# Nanobody mutations against a DNA ligase BRCT domain

The target is the BRCT domain of DNA ligase from Acidiphilium cryptum.

Target sequence: AAGGALAGKTIVFTGTLESLTRPEAKARAEALGARVTESVSKKTDFVVVGADAGSKAAKAASLGVTVLSEAEFRSLAGLPPG

Starting nanobody, numbered sequentially along the chain: QVQLQESGGGLVQPGGSLRLSCTASESIDSFALIGWYRQISGKERELVARIYTINGNIDYSDSVKGRFTITRDNTKNTVYLQMNSLKRGDTAVYYCNAKPLARRSPGEIWGQGTQVTVSS

Backbone model:
């Protein structure tokens, strides 16, 4: 729905997620109204980092983008602990 | 600049209680998450408790569940950690931590830390 809890937010997933697949993570974010993109930019609100995310996490921090772990994303999105 | 200021740390006997406060320079609702980490000497920082502002979810580490309670008072821009039944193993520097809800720099904010010492 247009008024979901993450409406108006842009999210990037990077690295290997431990308990969610990429399609599951994307679908959940979109169900909450978020836009999921492939690249970190100044318009990105959250970068969710999985294993081996490396330099993208540092890039996100340098751009002032909030970095979330997979666990943090799950709790933010209302998903059970993985 | 967003700032987080902790207070309430100190020396307490085992079984005692303390309440920590973290006052932010802006509304708690401006953060996606806000809470407490601690650093036990010789270890990495670890999660203690965290509030997710969007849905009100709260995470507690297993080591504090049932003993610690995190709450918020939006009128004072403050998050509290009520620590009951304290054990010597709870001795640590406790840090307030927050991540913004909207894009802005910095993407993560830490307080300066407050020492909690549990000793007889």
């Amino acid at each position: 729905a247009a008024g979901g809890a993450l409406a108006g937010k842009t999210i990037v997933f990077t690295g290997t997620l431990e308990s969610l697949t990429r399609p599951e993570a994307k679908a959940r974010a979109e169900a909450l109204g978020a836009r999921v993109t492939e690249s970190v930019s100044k318009k990105t609100d959250f970068v969710v980092v999985g294993a081996d995310a490396g330099s993208k996490a540092a890039k996100a921090a340098s751009l002032g983008v909030t970095v979330l772990s997979e666990a943090e994303f799950r709790s933010l999105a209302g998903l059970p602990p993985g | 600049q967003v700032q987080l200021q902790e207070s309430g740390g100190g020396l307490v006997q085992p079984g005692g209680s303390l309440r920590l406060s973290c006052t932010a320079s802006e509304s708690i609702d401006s953060f996606a998450l806000i809470g407490w980490y601690r650093q036990i000497s010789g270890k990495e920082r670890e999660l203690v408790a965290r509030i997710y502002t969007i849905n009100g979810n709260i995470d507690y580490s297993d080591s504090v569940k049932g003993r610690f309670t995190i709450t918020r008072d939006n009128t004072k821009n403050t998050v509290y950690l009520q620590m009951n039944s304290l054990k010597r193993g709870d001795t640590a520097v406790y840090y307030c931590n927050a991540k913004p809800l909207a894009r802005r720099s910095p993407g993560e904010i830490w307080g300066q830390g407050t020492q909690v010492t549990v000793s007889s």

All structures and binding effects here are computed rather than measured, so they may be mistaken.

## CDR2 and CDR3 along the target's helix and loops

Once I54->V and K99->Y are made in the binder, the predicted interaction is severely undermined. In the starting design, I54 of CDR2 rests on target A5 and L76. K99 of CDR3 lies against target T66, hydrogen-bonds to the V67 backbone and forms a salt bridge with E72. Tyrosine cannot supply that charge and valine has less reach than isoleucine, but the candidate has no reliable pose to show which matters. The starting sequence remains the working design.

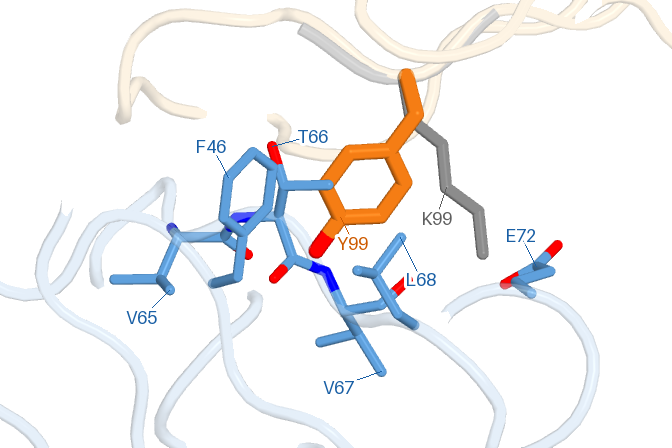
K99->Y laid onto the earlier pose near target T66, V67 and E72, with the old side chain gray, the new one orange and target residues blue. In every panel, a dashed line is a polar contact in that particular model; only those that persist from model to model count as bonds in the text.

Versus the working design, a candidate with I54->V, D59->E, A102->K and G107->R is predicted to bind far worse. Binder D59 hydrogen-bonds to target S75, while A102 only grazes target K9, D45 and T66, and G107 skims the G64 to V67 stretch. The model cannot place the mutant with confidence. Long cationic side chains may crowd these CDR3 sites, though the CDR2 changes could also be responsible.

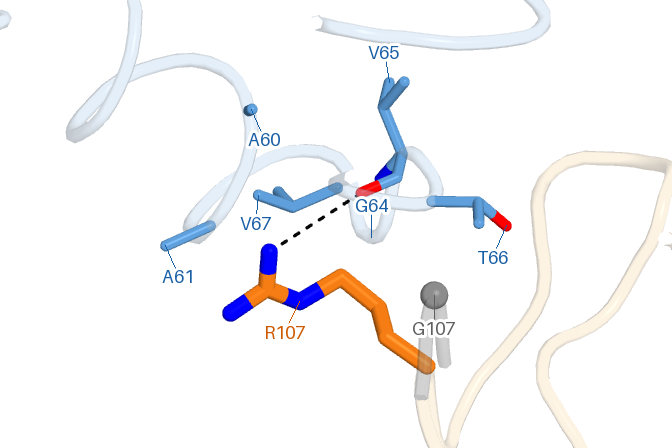
G107->R beside target G64, V65, T66 and V67.

If you make N57->R in this binder, predicted binding stays put. The CDR2 asparagine hydrogen-bonds to the backbone of target S75, whereas arginine lies against S75 and reaches the backbone of L79, in the loop beyond the helix. This looks like an even trade of hydrogen bonds, and the working design keeps N57.

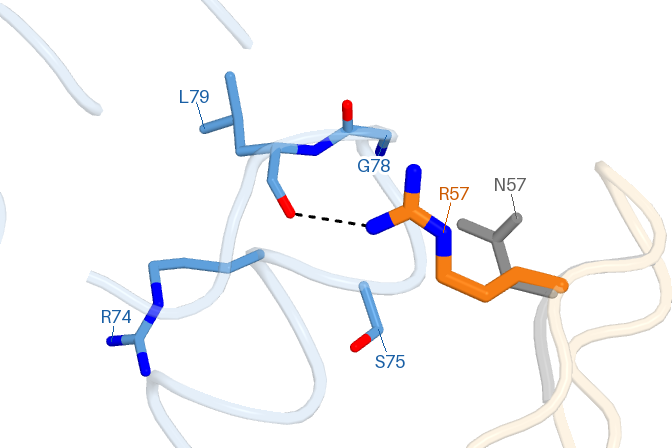
N57->R near target R74, S75, G78 and L79.

The K99->E, P100->Q mutant looks like a large step backward in the prediction. Binder K99 pairs with target E72, and the P100 backbone hydrogen-bonds to target T66. No dependable pose emerges for the mutant. Glutamate would put like charges together where the salt bridge was, a plausible cause, although it is not tested apart from the glutamine.

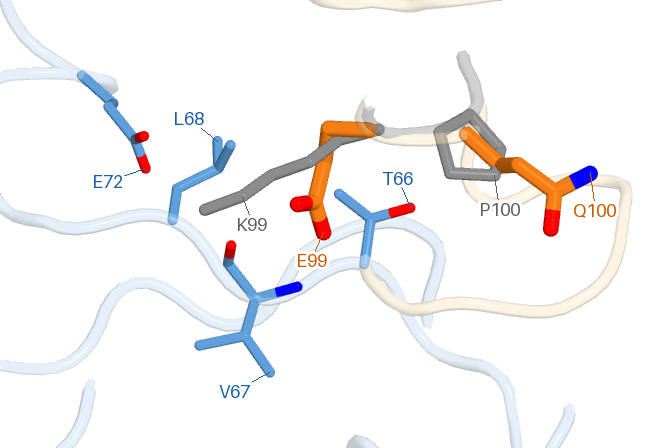
K99->E and P100->Q laid onto the earlier pose near target T66, V67, L68 and E72.

Carrying Y52->L and N57->Y, the binder is predicted to interact far more weakly than the working design. Its Y52 covers target E72, S75 and L76 on the helix, and N57 bonds to the S75 backbone. Moving the aromatic ring from one CDR2 site to the other may disturb both contacts, but the mutant's placement is too uncertain to tell.

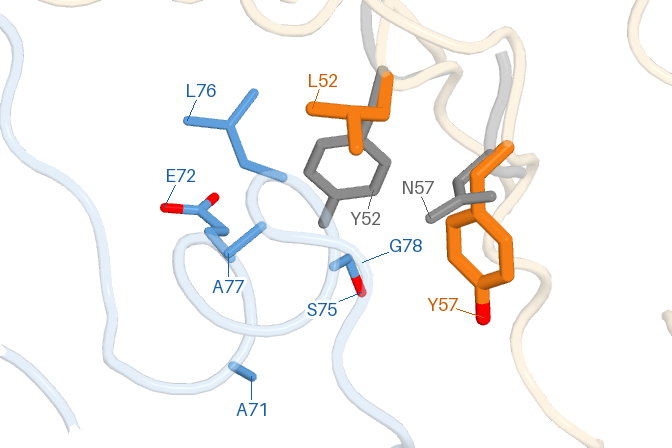
Y52->L and N57->Y laid onto the earlier pose beside target E72, S75 and L76.

Owing to Y52->S and I54->W, the modelled complex weakens. Serine only brushes target S75 and L76, and tryptophan keeps the contact with target A5 but loses L76. Binder K99 gains packing against E72, apparently too little to compensate. Both mutations uncover L76, which suggests that this leucine needs a close nonpolar partner. Neither is kept.

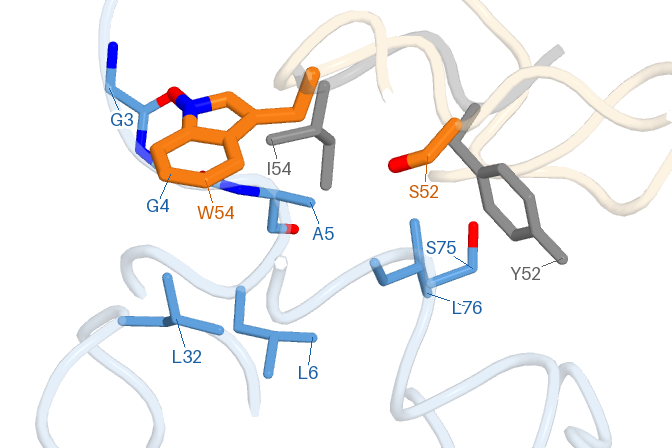
Y52->S and I54->W near target A5, L6, S75 and L76.

## CDR3 at target K9 and the K42 loop, with CDR2 alongside

Once P100->A and A102->S are made, the predicted interaction is strengthened. Alanine keeps proline's backbone hydrogen bond to target T66. Serine turns a glancing contact into a hydrogen bond with target K9, and the backbone of binder L101 now bonds to K9 too. A small hydroxyl suits a lysine neighbor, and removing proline may let the loop settle, though the two effects are not separated. This candidate becomes the working design.

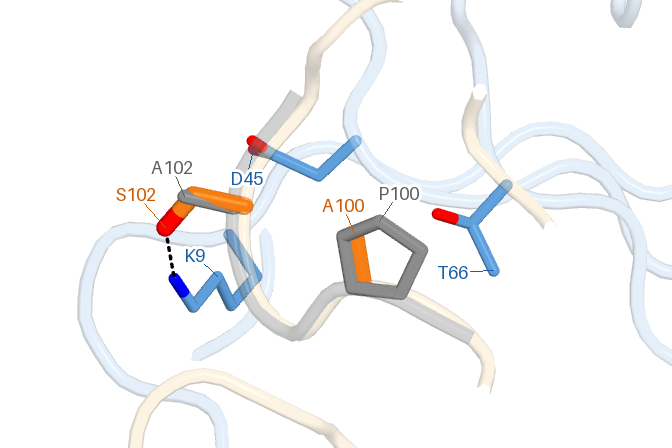
P100->A and A102->S beside target K9, D45 and T66.

Versus the new working design, N57->R with R103->K is predicted to bind about equally well. R57 again trades the target S75 backbone for that of L79, and it lies against S75 and P81. In CDR3, R103 hydrogen-bonds to the backbones of target K42 and L63 and rests on K42 and K43. Lysine gives up those bonds, packs against K42, T44 and V65, and keeps the backbone bond to D45. Gains and losses seem to cancel, and the pair is not adopted.

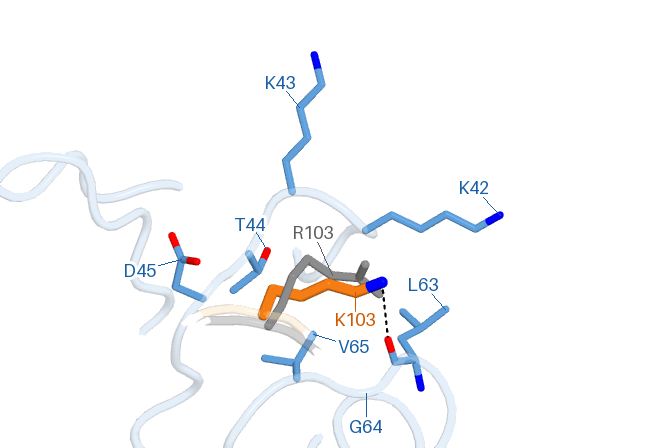
R103->K among target K42, K43, T44, D45, L63 and V65.

If you make R50->S, N57->D, D59->S and S105->N, predicted binding drops sharply. In CDR2, R50 forms a salt bridge with target E72, while N57 and D59 hydrogen-bond to S75. S105 in CDR3 hardly meets target G64. The candidate finds no trustworthy pose. Losing a cationic partner for E72 while altering the polar contacts to S75 probably removes too much support from the helix.

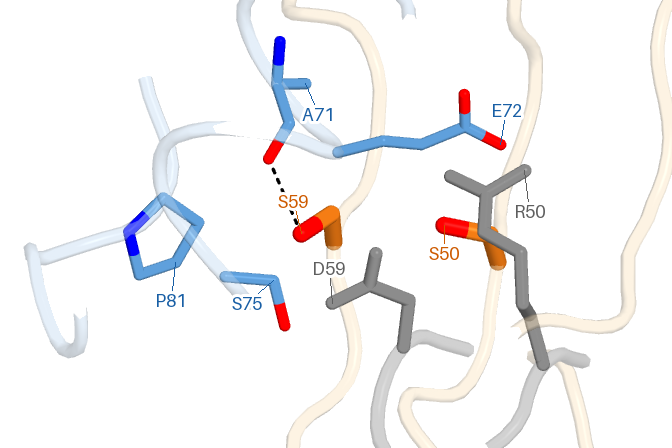
R50->S and D59->S near target A71, E72, S75 and P81.

The A32->G, Y52->L, N55->E, S102->N mutant looks like a major step backward in the model. Glycine in CDR1 loses alanine's contact with target F46, and leucine keeps S75 and L76 but not E72. N55 hydrogen-bonds to the backbones of target S75 and L76, which glutamate fails to do, probably because it has no side-chain donor. N102 loses serine's bond to K9. Binder I54 also leaves A5 and L76, and L101 stops packing on K9. New contacts from binder Y37 to E72, L101 to L76 and R103 to D45 do not rescue the candidate.

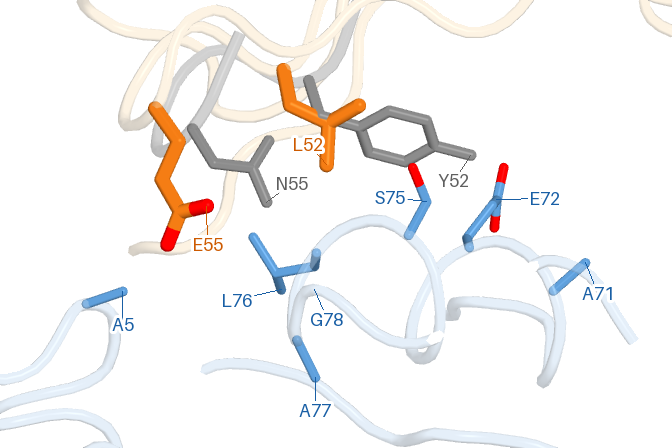
Y52->L and N55->E near target A5, E72, S75 and L76.

Carrying Y52->V, N57->R, R103->K and P106->A, the binder is predicted to interact more strongly than the working design. Valine retains target S75 and L76 but not E72, and R57 reaches the L79 backbone as before. K103 only rests on target K43, and position 106 has no lasting contact as either residue. Binder L33 gains L76, while R50 stops packing on E72 but keeps its salt bridge.

The contacts do not readily explain the gain. Since N57->R with R103->K is neutral without the other two mutations, Y52->V or P106->A probably contributes, perhaps only in this combination. All four enter the working design.

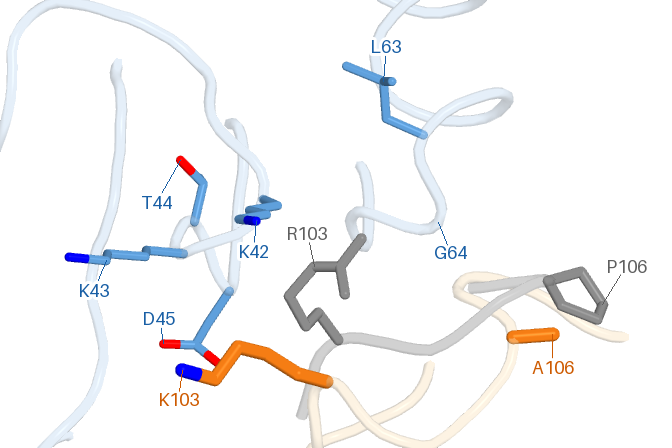
R103->K and P106->A near target K42, K43, D45, L63 and G64.

## CDR1 on the helix and CDR3 along target T66

Owing to L33->V, R57->H, L101->E and G107->L, the predicted complex weakens greatly. In the working design, L33 of CDR1 rests on target E72 and L76, R57 reaches L79, L101 lies against K9, and the G107 backbone now bonds to T66. The mutant has no convincing pose. Shorter side chains at 33 and 57 may fall short of their partners, and leucine may crowd the site that glycine occupies.

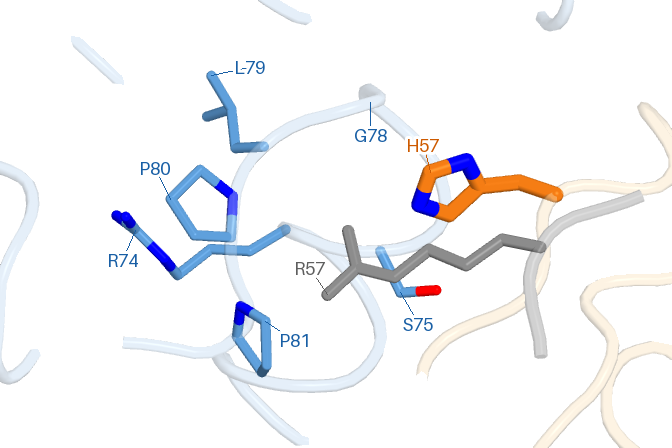
R57->H near target S75, G78, L79 and P81.

Once L33->I, N55->S, A100->P and S105->R are made, the modelled interaction is badly undermined. The mutations alter L33's packing on the target helix, N55's bonds to the S75 and L76 backbones, A100 beside T66, and the marginal S105 near G64. No secure pose results. Proline at 100 is compatible with a good pose in the starting design, so the other changes seem likelier causes.

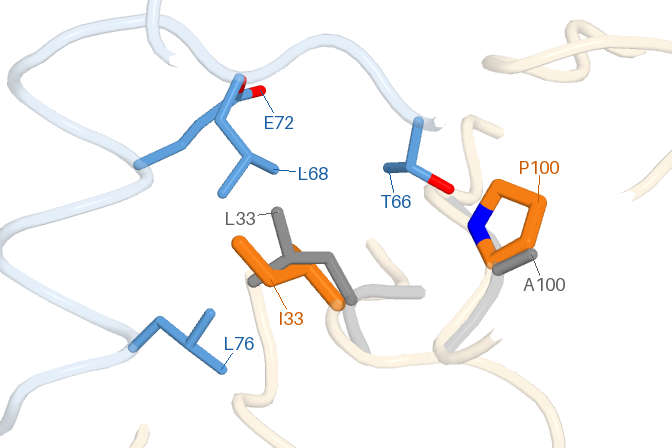
L33->I and A100->P near target T66, L68, E72 and L76.

Versus the working design, L33->N alone is predicted to bind far worse. Leucine's packing against target E72 and L76 gives way to a complex that cannot be placed reliably. Here the loss belongs to a single position. Asparagine is similar in size but polar, so the site probably needs a nonpolar surface, and the earlier valine and isoleucine candidates hint that shape matters too.

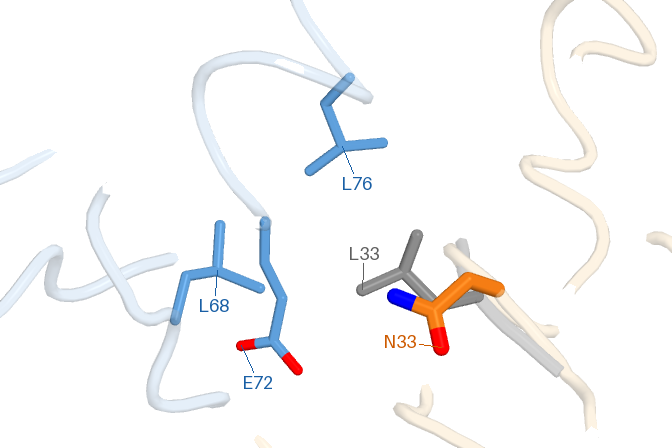
L33->N laid onto the earlier pose beside target L68, E72 and L76.

If you make L101->T and G107->D, predicted binding falls steeply. Threonine loses leucine's packing and backbone bond with target K9, and only grazes K9, D45 and F46. Aspartate presses on target G64, V65 and T66 but loses glycine's backbone bond to T66. Leucine likely suits the hydrocarbon part of the lysine, and glycine likely lets the two backbones approach. Both stay in the working design.

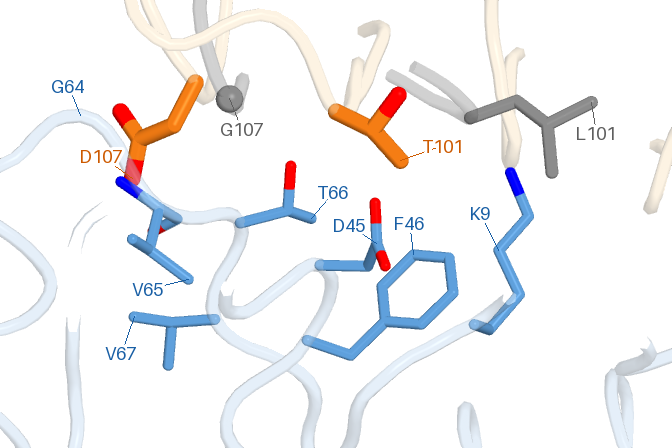
L101->T and G107->D near target K9, D45, F46, G64, V65 and T66.

## Binder position 103 and the surrounding CDR3 contacts

The R57->Y, A100->N, K103->R, R104->S mutant looks like a large step backward in the prediction. Tyrosine lies against target S75 and P81 but loses the L79 backbone bond, and binder L33 slips off L76. N100 keeps the backbone bond to T66, and R103 extends its packing from target K43 to T44 and D45. Position 104, whose backbone bonds to target G64 in the starting design, now has no stable contact as either residue. The losses around the helix may explain the result, though no mutation is isolated.

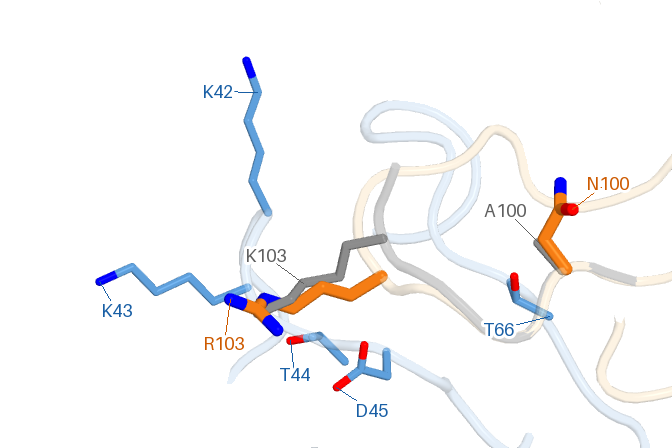
A100->N and K103->R near target K42, K43, T44, D45 and T66.

Carrying K103->Y, the binder is predicted to interact more strongly than the working design. Lysine only rests on target K43. Tyrosine packs against K42 and V65, hydrogen-bonds to the L63 backbone, and bonds to D45 through its own backbone. Binder G107 also gains a backbone bond with target G64. The ring appears to bridge two target loops without bringing positive charge near K42 and K43. Y103 joins the working design.

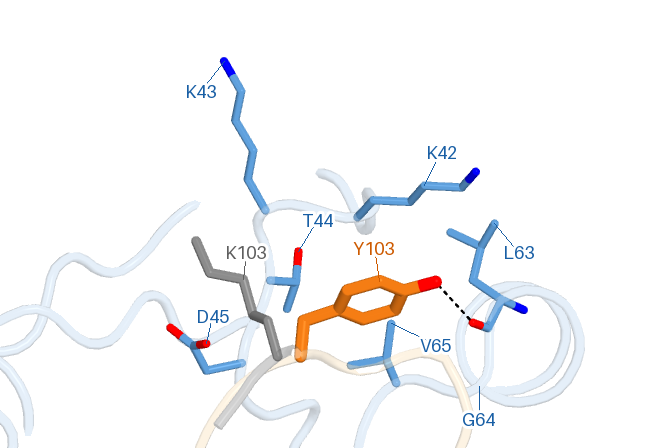
K103->Y among target K42, D45, L63, G64 and V65.

Owing to V52->I, R57->K, L101->Y and Y103->F, the modelled complex weakens drastically. The original residues contact target S75 and L76, L79, K9, and the K42 and L63 loops, respectively. The mutant cannot be positioned with confidence. Phenylalanine lacks the hydroxyl that can bond to L63, and tyrosine may be too bulky beside K9, but neither can be singled out.

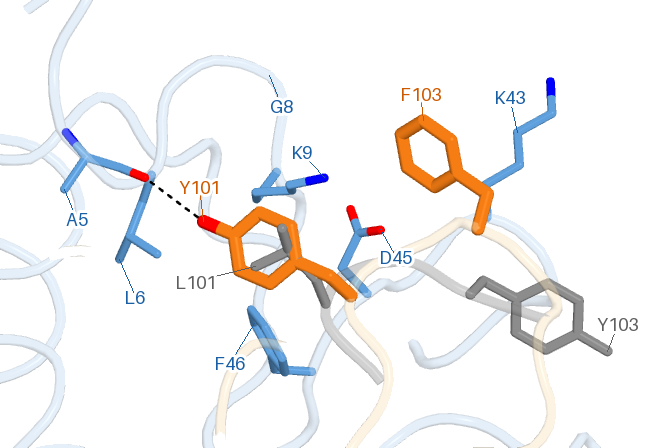
L101->Y and Y103->F near target K9, K43, D45 and F46.

Once N55->T, K99->I, L101->N and S102->H are made, the predicted interaction is severely undermined. These replace the binder residues that bond to the target S75 and L76 backbones, pair with E72 and hold K9, and no credible pose remains. Isoleucine removes the charge at 99 and asparagine the nonpolar side chain at 101, so several losses probably add up.

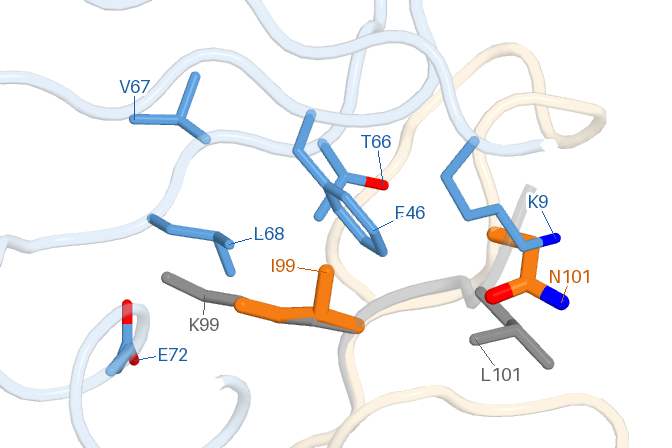
K99->I and L101->N laid onto the earlier pose near target K9, T66, V67 and E72.

## The whole interface

The best design overall is the K103->Y candidate, which differs from the start by Y52->V, N57->R, P100->A, A102->S, R103->Y and P106->A. It is predicted to bind far better than the starting nanobody, with a confidently modelled interface.

Final sequence: QVQLQESGGGLVQPGGSLRLSCTASESIDSFALIGWYRQISGKERELVARIVTINGRIDYSDSVKGRFTITRDNTKNTVYLQMNSLKRGDTAVYYCNAKALSYRSAGEIWGQGTQVTVSS

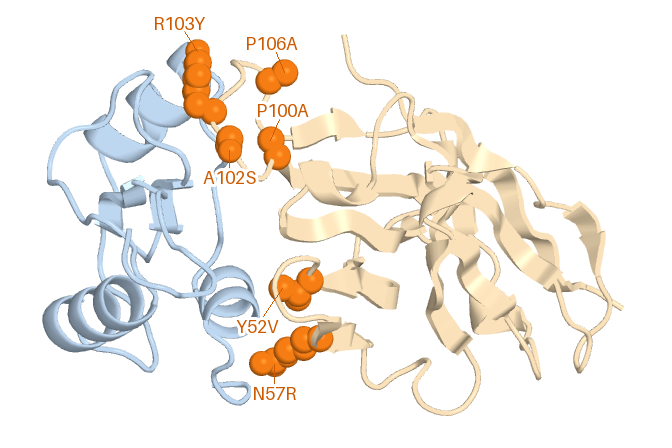
The final complex, with the target pale blue, the binder pale orange and side chains that differ from the start as orange spheres.

On the target's helix, the predictions favor nonpolar cover framed by polar contacts. Binder L33 rests on E72, V52 on S75 and L76, and I54 on A5, L6 and L76, while A32 meets the strand residue F46. Cationic R50 and K99 pair with target E72. N55 donates to the S75 and L76 backbones and D59 bonds to S75, while position 57 does about equally well as asparagine or arginine.

In CDR3, the predictions favor leucine at 101 and a small hydroxyl at 102 against target K9, tyrosine at 103 between the K42 and L63 loops, and glycine at 107 beside G64 and T66. Position 100 reaches T66 through its backbone, and alanine serves there.

The clearest single-site evidence favors tyrosine over lysine at 103 and argues against polar asparagine at 33. Candidates that remove a cationic partner of E72, uncover L76, replace N55 or L101, or add a side chain at 107 also fare poorly in the predictions, though each carries other mutations that may share the blame.